A glutamate on a loop, with a short strand beside it and helices nearby, marks this site on YtxJ, a bacillithiol system redox-active protein from Balneolaceae. The binder is an antibody Fv, numbered sequentially along each chain. Every structure here, and every gain, loss or tie, is a computational estimate rather than a measurement.

Target sequence: MLNALKQFFGSALEDHSPQYKHWNAVDGEEAIKEILMKSNSLPQVIYKHSTRCATSYLALKDLQNLSEEDLEKADFYLVDVIQQRGLSRTIADELGVRHESPQLIVVEEGSVIWHGSHYQVKAQALSDLLQF

Starting binder: VH: EVQLVQSGAEVKKPGSSVKVSCKASGGTFRRHPISWVRQAPGQGLEWMGGILPMVDTTNYAQKFQGRVTITADESTSTAYMELSSLRSEDTAVYYCARAERVGGQRFHSWGQGTLVTVSS VL: NFMLTQPHSVSESPGKTVTISCTRSSGDIFIYQVYWYQQRPGSAPTTVIYRADERLSGVPDRFSGSIDSSSNSASLTISGLKTEDEADYYCQSGTGSPFTAVFGGGTKLTVL

A model of the two together, with the target as the first chain:
């Protein structure tokens, strides 16, 4: 059992989607510093998802349109804002991005280079940003 | 290799403005931040500001806020820096520099520099 | 709001090793990383080190960078020093905001 991301994708998205293999959990507040350090090597994408919001489900489904090529150009993280309220708040404080959900935050070289919420959460937005 | 070619040297009077151009060739333009860095005679490098052309978003060093305007024209792959209310201490070589990534933290390519002399 | 502090000058003989330091006054230097630029007299700067541990293509292996989190500093090390290495060297780091940069005051390297 135990892979919360695999269970989450199974309940919110089609089971066995290759997408879930590219998504990582954020395990506590210390992982935020590691994400910032890793952003110097590869863009870091944080997706905040609400399991109580139909809009978040639609956004997550749209994110399945990311190609394998796109998924290899960044590290991807999913935050369940309902189960991880404290972590979600810490991310907002540490990155200086007002908490919203659904929300994407992209970090590169230690800075937030883009964030988008609600209707802005689109695979195409990430694909355009990750072209390099 | 991306090349950055800047406009020629200028001599200006105090109180006037200068606009320096930086044309990029040999690569994509819109996804790469362009920064402006100046160097007064005998002094170090000083970052002035930068732009990400694809979203036309700028950031300026606080020292230059209100006097500097940075723009980009994707159709000509050219960035511009305009510095207003010139003073003698603005005499410097002005460089453009292109960042490798969208984050704009590390510069891969530098322009040749543009000498701006401010004298009465 | 932070500063990057470098020594004003360093000198060493050909064949020896020199280290140029860059200390960040606030904010974790390991998160924001440090980049190094070389500027020869009369020339535009050129990039030497992308990060503490990554050289730009075409830069000799004798140039290396490192970071010391405990002193919040970075170092550029040049081994096998050559007269052509005589230049000004600048460190640069970020602010946490995109398209921003802060430069150190620069270090003049003299090869005797």
């Amino acid at each position: 059992m135990l892979n919360a991301l695999k269970q989450f994708f199974g309940s919110a998205l089609e089971d066995h989607s290759p997408q879930y293999k590219h998504w990582n959990a954020v395990d506590g507040e210390e992982a935020i510093k590691e994400i910032l350090m890793k952003s110097n090597s590869l863009p870091q994408v944080i997706y905040k998802h609400s399991t109580r919001c139909a809009t978040s489900y639609l956004a997550l489904k749209d994110l399945q349109n990311l190609s394998e090529e796109d998924l290899e150009k960044a590290d991807f993280y999913l935050v369940d804002v309902i189960q991880q309220r404290g972590l979600s708040r810490t991310i907002a404080d540490e990155l200086g991005v007002r908490h919203e959900s659904p929300q994407l935050i992209v970090v590169e070289e230690g800075s937030v280079i883009w964030h988008g919420s609600h209707y802005q959460v689109k695979a195409q937005a990430l694909s355009d940003l990750l072209q390099f | 290799e991306v090349q950055l070619v800047q406009s020629g040297a200028e001599v200006k009077k105090p109180g006037s403005s200068v606009k320096v151009s930086c044309k990029a060739s040999g690569g994509t333009f819109r996804r790469h931040p362009i920064s402006w860095v100046r160097q007064a005679p005998g002094q170090g490098l000083e970052w002035m500001g930068g732009i990400l052309p694809m979203v036309d978003t700028t950031n300026y060093a606080q020292k230059f806020q209100g006097r500097v305007t940075i723009t980009a024209d994707e159709s000509t792959s050219t960035a511009y820096m305009e510095l207003s209310s010139l003073r003698s201490e603005d005499t410097a070589v002005y460089y453009c520099a292109r960042a490798e990534r969208v984050g704009g933290q590390r510069f891969h390519s530098w322009g040749q520099g543009t000498l701006v002399t401010v004298s009465s | 709001n932070f500063m990057l502090t470098q020594p004003h000058s360093v000198s060493e003989s050909p064949g020896k090793t020199v280290t140029i330091s860059c200390t960040r006054s606030s904010g974790d230097i390991f998160i924001y990383q440090v980049y190094w630029y070389q500027q020869r007299p009369g020339s535009a700067p050129t990039t030497v080190i992308y990060r503490a541990d990554e050289r730009l293509s075409g830069v000799p292996d004798r140039f290396s960078g490192s970071i010391d989190s405990s002193s919040n500093s970075a170092s550029l090390t040049i081994s096998g020093l050559k007269t052509e290495d005589e230049a000004d060297y600048y460190c640069q780091s970020g602010t946490g905001s995109p398209f921003t940069a802060v430069f150190g005051g620069g270090t003049k390297l003299t090869v005797l």

Each design is made from, and compared with, the best one so far, called the template.

## Design 1

Is complex formation favoured or disfavoured by light-chain G96I?

Prediction: Strongly favoured. The starting binder cannot be placed reliably on the target. With isoleucine, this CDR-L3 position rests against target L95 and V112 and makes a backbone-to-backbone hydrogen bond with V112. A branched hydrophobic side chain probably both covers the patch and steadies the loop. This design becomes the template.

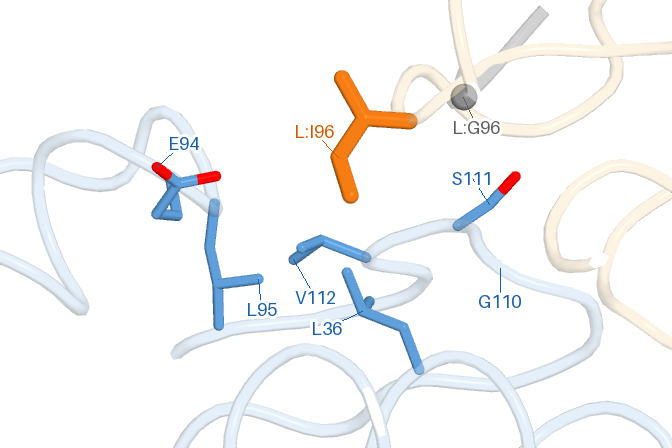
Light-chain G96I near target L95 and V112, with the old residue gray, the new one orange and target residues blue. Only one of the repeated predictions is pictured each time, with dashes for its possible hydrogen bonds; the text follows the consensus of the predictions, so the two can differ.

## Design 2

What impact does light-chain Q33R have on binding strength?

Prediction: Essentially none. Both side chains lie against target N40 from CDR-L1, and the added charge finds no new partner. The template stays.

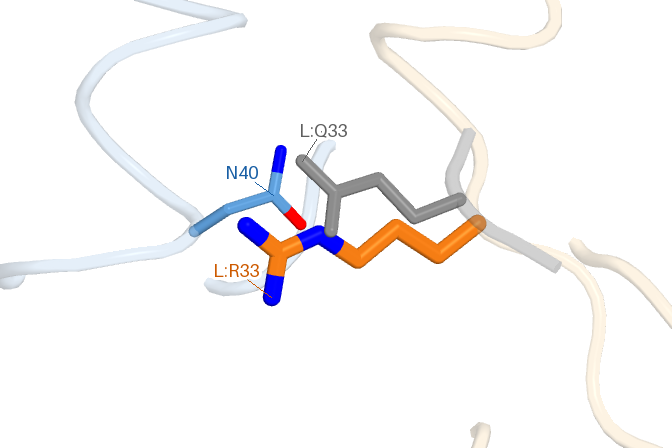
Light-chain Q33R beside target N40.

## Design 3

How does light-chain R51K/I96Q affect recognition of the target?

Prediction: Recognition suffers. In CDR-L2, arginine's hydrogen bond to the target N40 backbone gives way to lysine's contact with target S41. Glutamine keeps the backbone bond to target V112 but loses the packing on L95 and V112. Either loss could matter, and neither change is kept.

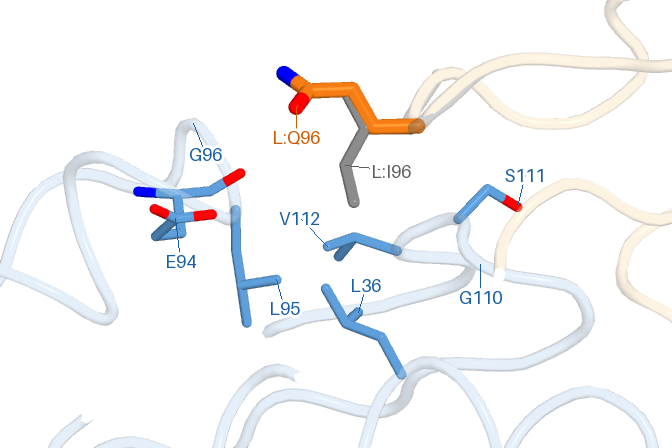
Light-chain I96Q near target L95 and V112.

## Design 4

Does heavy-chain M54L/V102R reduce affinity?

Prediction: No, affinity seems to increase. In CDR-H3, arginine retains valine's contacts with target I113 and F132, adding a salt bridge to E108 and hydrogen bonds with E108 and the L129 backbone. In CDR-H2, leucine holds target L129 but lets go of D128. Arginine plausibly suits this mix of acidic and hydrophobic residues, though heavy-chain R101 and R106 lose their salt bridges and neither change is tested alone. Both enter the template.

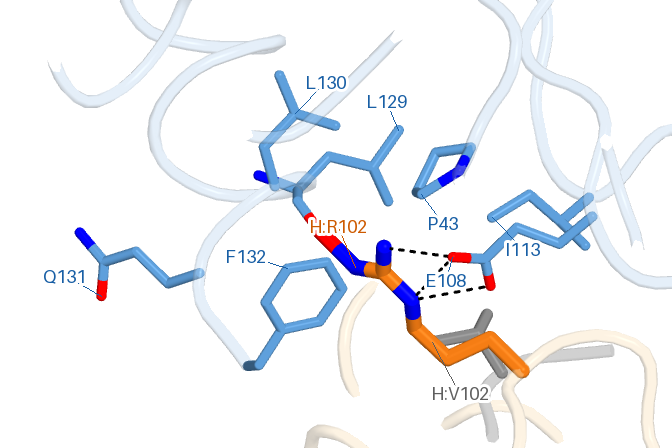
Heavy-chain V102R among target E108, I113, L129 and F132.

## Design 5

Does heavy-chain R106H with light-chain I96N sacrifice binding strength?

Prediction: Yes, a great deal. Histidine, like the arginine before it, only grazes target E109. Asparagine bonds to the backbones of target E94 and V112 and still touches L95, but no longer packs against V112. Heavy-chain G103, G104 and Q105 also lose their backbone bonds to target E109, so the cost may be spread over both loops. The template stays.

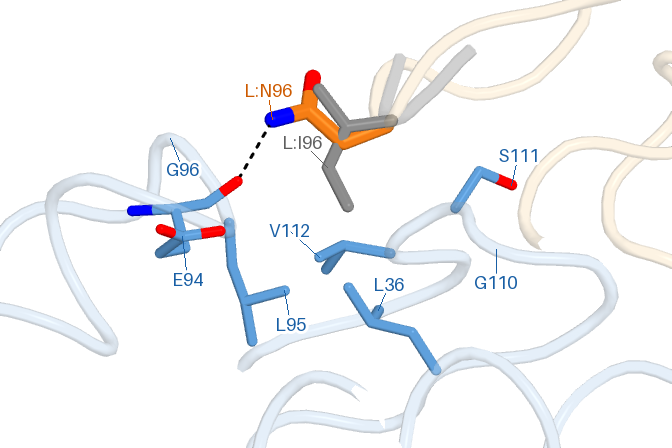
Light-chain I96N near target E94, L95 and V112.

## Design 6

Would one anticipate weaker binding from heavy-chain G104E with light-chain P98E?

Prediction: Yes, much weaker. In the template, the glycine backbone bonds to target E109 and the proline rests on target V112. The variant has no reliable placement, so its contacts cannot be read. Repulsion from the acidic loop and altered CDR shapes are both plausible causes. The pair is dropped.

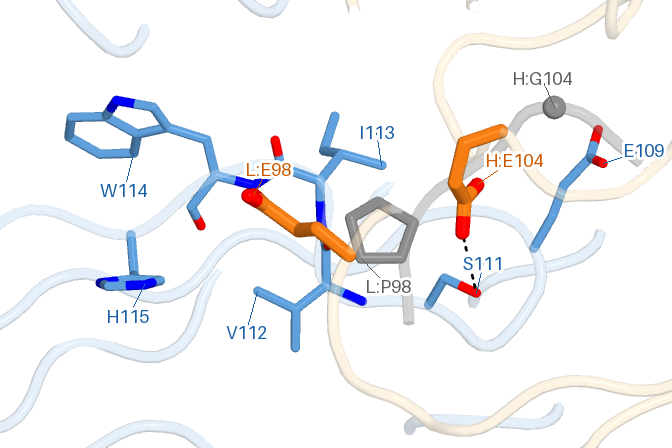
Light-chain P98E and heavy-chain G104E with target E109, V112 and I113.

## Design 7

Does heavy-chain R101Y/R102I favour or disfavour complex formation?

Prediction: Formation is strongly disfavoured. Tyrosine only skims target E108 and E109, where arginine lay against E109. Isoleucine keeps target I113 but gives up the E108 salt bridge, the hydrogen bonds and the F132 contact. Removing both positive charges probably leaves CDR-H3 poorly matched to the glutamates. The template keeps its arginines.

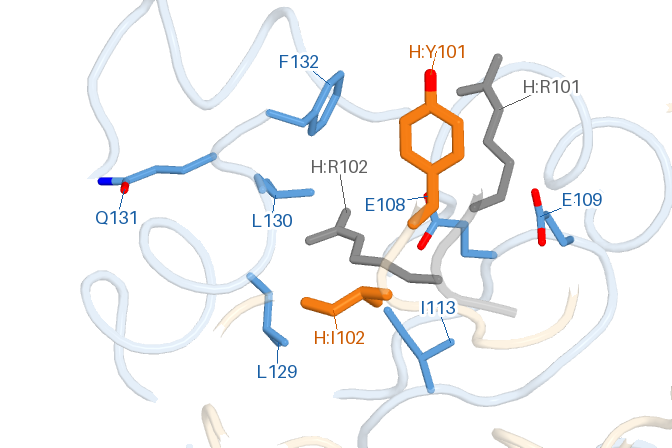
Heavy-chain R101Y/R102I near target E108, E109, I113 and F132.

## Design 8

What happens to binding strength with heavy-chain Q105Y and light-chain I96T?

Prediction: It is about the same. Tyrosine still touches target E109, though without glutamine's backbone bond. Threonine trades packing on target V112 for L36, keeps L95 and the V112 backbone bond, and adds a bond to the E94 backbone. Its branched shape may let it stand in for isoleucine. Meanwhile, the salt bridge to target E108 passes from heavy-chain R102 to R101. The template stays.

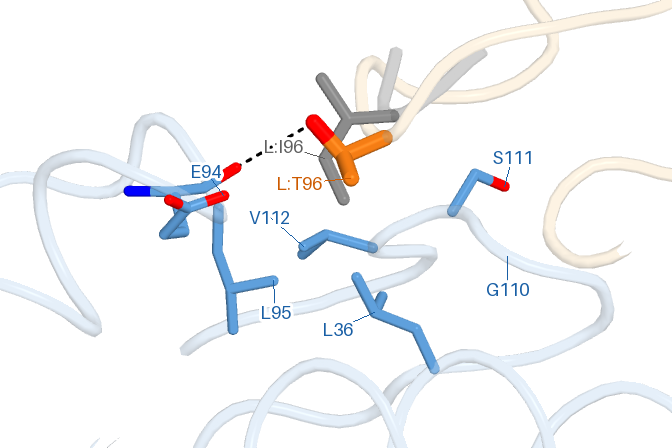
Light-chain I96T among target L36, E94, L95 and V112.

## Design 9

How well is the target recognised after heavy-chain L54H/R101E?

Prediction: Recognition suffers badly. Histidine keeps target L129 and adds a hydrogen bond to D128. Glutamate, however, puts a negative charge where arginine met target E109, and heavy-chain G103 loses its bond to that residue. Repulsion is a likely cause, though histidine may share the blame. Neither change is kept.

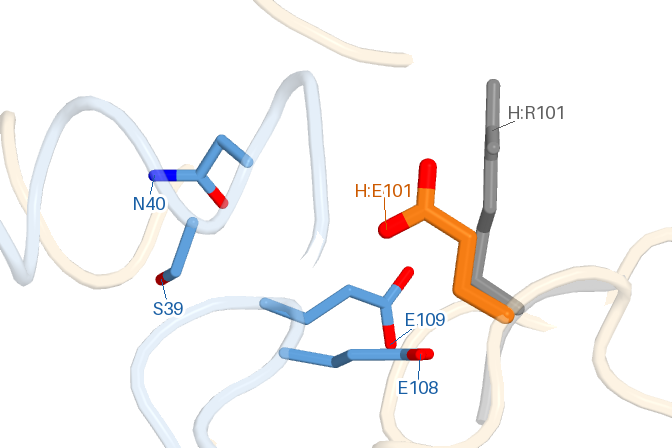
Heavy-chain R101E near target E108 and E109.

## Design 10

Does heavy-chain L54R/R102D lower affinity for the target?

Prediction: Yes, affinity seems to fall sharply. The new arginine keeps leucine's contact with target L129 and bonds to its backbone. Aspartate turns the salt bridge with target E108 into a meeting of like charges, and no longer reaches L129 or F132. This again suggests that acids suit CDR-H3 poorly, although the changes come together. The template stays.

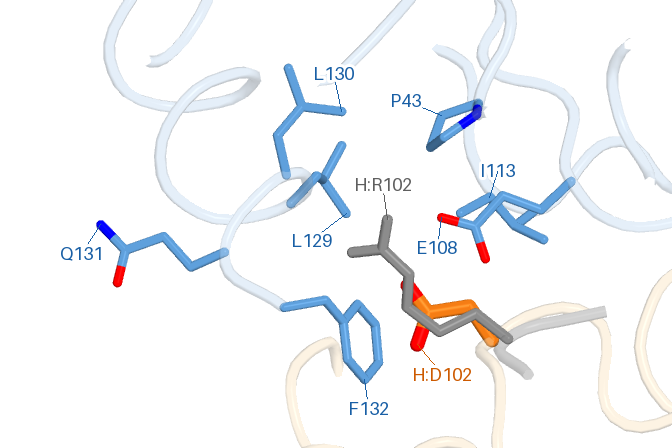
Heavy-chain R102D near target E108, I113 and F132.

## Design 11

Is binding strength sacrificed by heavy-chain Q105K with light-chain T95G?

Prediction: No, strength is preserved. Lysine replaces glutamine's contacts at target E109 with hydrogen bonds to that residue's backbone and to S111. Glycine bonds through its backbone to target S111, which threonine only brushed. Losses elsewhere, including the bond from light-chain Y32 to target G110, may offset these gains. The template is unchanged.

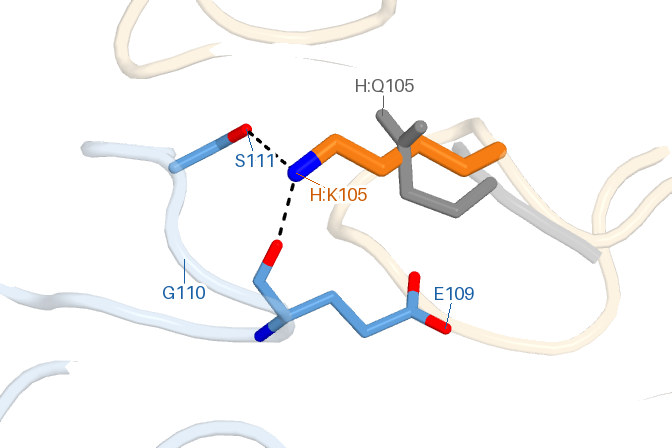
Heavy-chain Q105K beside target E109, G110 and S111.

## Design 12

Would one expect heavy-chain L54P with light-chain T95V to bind less well than the template?

Prediction: Yes, far less well. Proline loses leucine's hold on target L129, and neighbouring heavy-chain V55 comes away from target W114. Valine gains a backbone bond to target S111, as glycine did. Proline's constrained backbone may distort CDR-H2, but its effect is not isolated. Both changes are dropped.

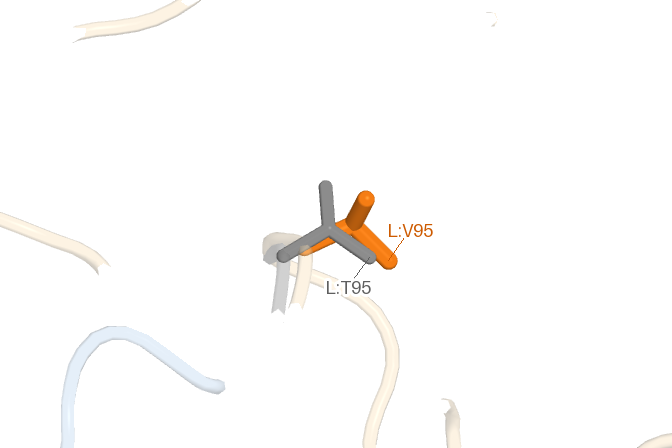
Light-chain T95V, with no target residue close enough to be drawn.

## Design 13

Is complex formation favoured or disfavoured by heavy-chain Q105R with light-chain P98M?

Prediction: Neither; formation is essentially unaffected. Like lysine earlier, arginine exchanges glutamine's contacts for bonds to target S111 and the E109 backbone. Methionine lies on target I113, whereas proline lay on V112. These look like even trades, and the template stays.

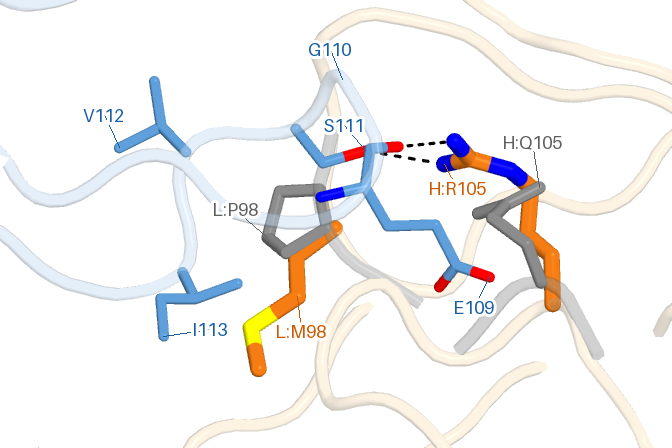
Heavy-chain Q105R and light-chain P98M along target E109 to I113.

## Design 14

What impact does heavy-chain R31M/G103K have on binding strength?

Prediction: Binding strength increases. In CDR-H1, methionine gives up arginine's hydrogen bonds to target D128 and Q131 and settles against Q131 and F132. Lysine loses glycine's backbone bond to target E109 and hardly contacts it, while heavy-chain R101 takes over the target E108 salt bridge from heavy-chain R102. Methionine may suit the aromatic ring, and lysine the acidic surroundings, but their contributions cannot be separated. Both enter the template.

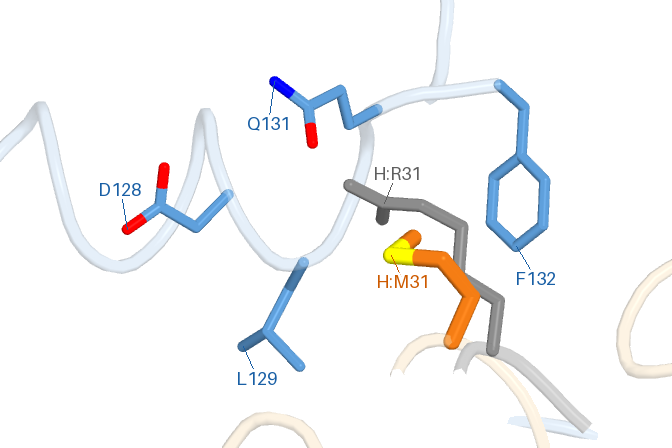
Heavy-chain R31M near target D128, Q131 and F132.

## Design 15

What do heavy-chain L52I and light-chain F99V together do to recognition?

Prediction: Recognition looks essentially the same. In CDR-H2, isoleucine firms up leucine's glancing contact with target I113. In CDR-L3, valine loses phenylalanine's faint touch on the same residue. Both positions appear peripheral, and the template stays.

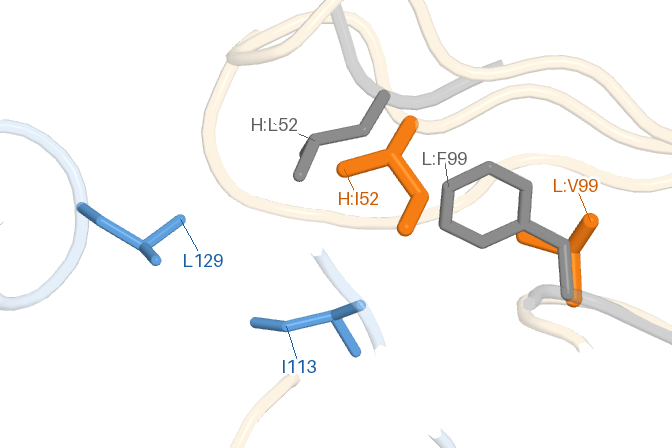
Heavy-chain L52I and light-chain F99V with target I113 and L129.

## Design 16

Does heavy-chain G104A reduce affinity?

Prediction: No, affinity seems steady. Glycine and alanine both just brush target E109, so there appears to be room for a methyl group. Heavy-chain R106 and light-chain Y35 lose their contacts with that glutamate at no evident cost. The template keeps glycine.

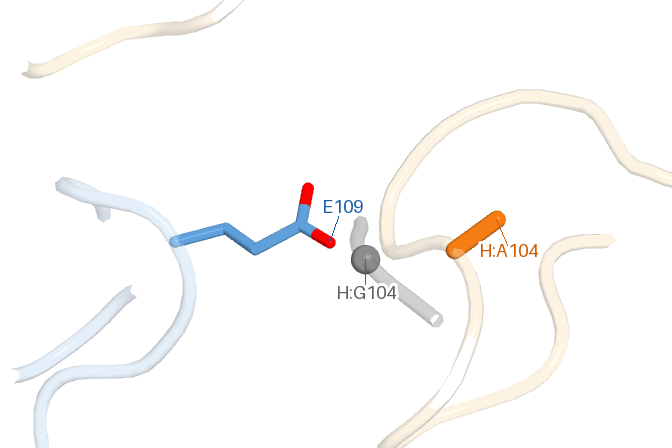
Heavy-chain G104A beside target E109.

## Design 17

Does heavy-chain R30Y sacrifice binding strength?

Prediction: No, strength is preserved. This CDR-H1 arginine has no lasting contact with the target, and tyrosine only grazes target Q131, as befits a position at the rim. The template stays.

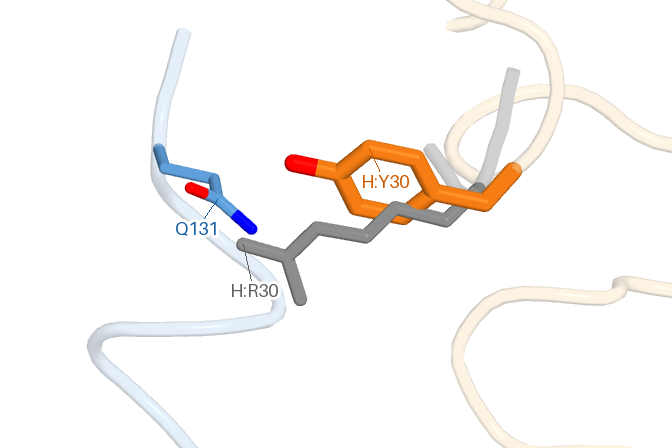
Heavy-chain R30Y near target Q131.

## What the target wants

The best binder overall is Design 14, which carries light-chain G96I and heavy-chain R31M/M54L/V102R/G103K. It is predicted to bind far better than the start, with a confidently modelled interface.

Final binder: VH: EVQLVQSGAEVKKPGSSVKVSCKASGGTFRMHPISWVRQAPGQGLEWMGGILPLVDTTNYAQKFQGRVTITADESTSTAYMELSSLRSEDTAVYYCARAERRKGQRFHSWGQGTLVTVSS VL: NFMLTQPHSVSESPGKTVTISCTRSSGDIFIYQVYWYQQRPGSAPTTVIYRADERLSGVPDRFSGSIDSSSNSASLTISGLKTEDEADYYCQSGTISPFTAVFGGGTKLTVL

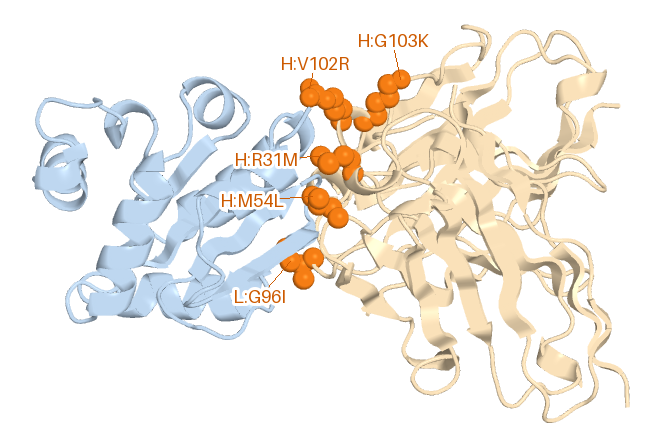
The final complex, with the target pale blue, the binder pale orange and side chains that differ from the start as orange spheres.

The predictions most clearly favour isoleucine over glycine at light-chain position 96, where it covers target L95 and V112 and pairs with the strand's backbone. Threonine, similarly branched, is tolerated, whereas designs with glutamine or asparagine fare worse, in each case alongside a second change. Light-chain D28, F30 and I31 meet the target helix bearing K33 and M37, though they are never varied.

Around target E108 and E109, the predictions favour a positively charged CDR-H3. Arginines at heavy-chain positions 101 and 102 can each supply the salt bridge to target E108 and reach F132. Hydrophobic side chains complete the modelled interface, with heavy-chain M31 on target F132, heavy-chain L54 on target L129 and heavy-chain V55 on target W114. Heavy-chain position 105 accepts glutamine, tyrosine, lysine or arginine.

The features to avoid, all inferred from paired changes, are acidic side chains at heavy-chain positions 101, 102 or 104, the loss of both arginines at 101 and 102, proline at heavy-chain position 54, and amide side chains at light-chain position 96.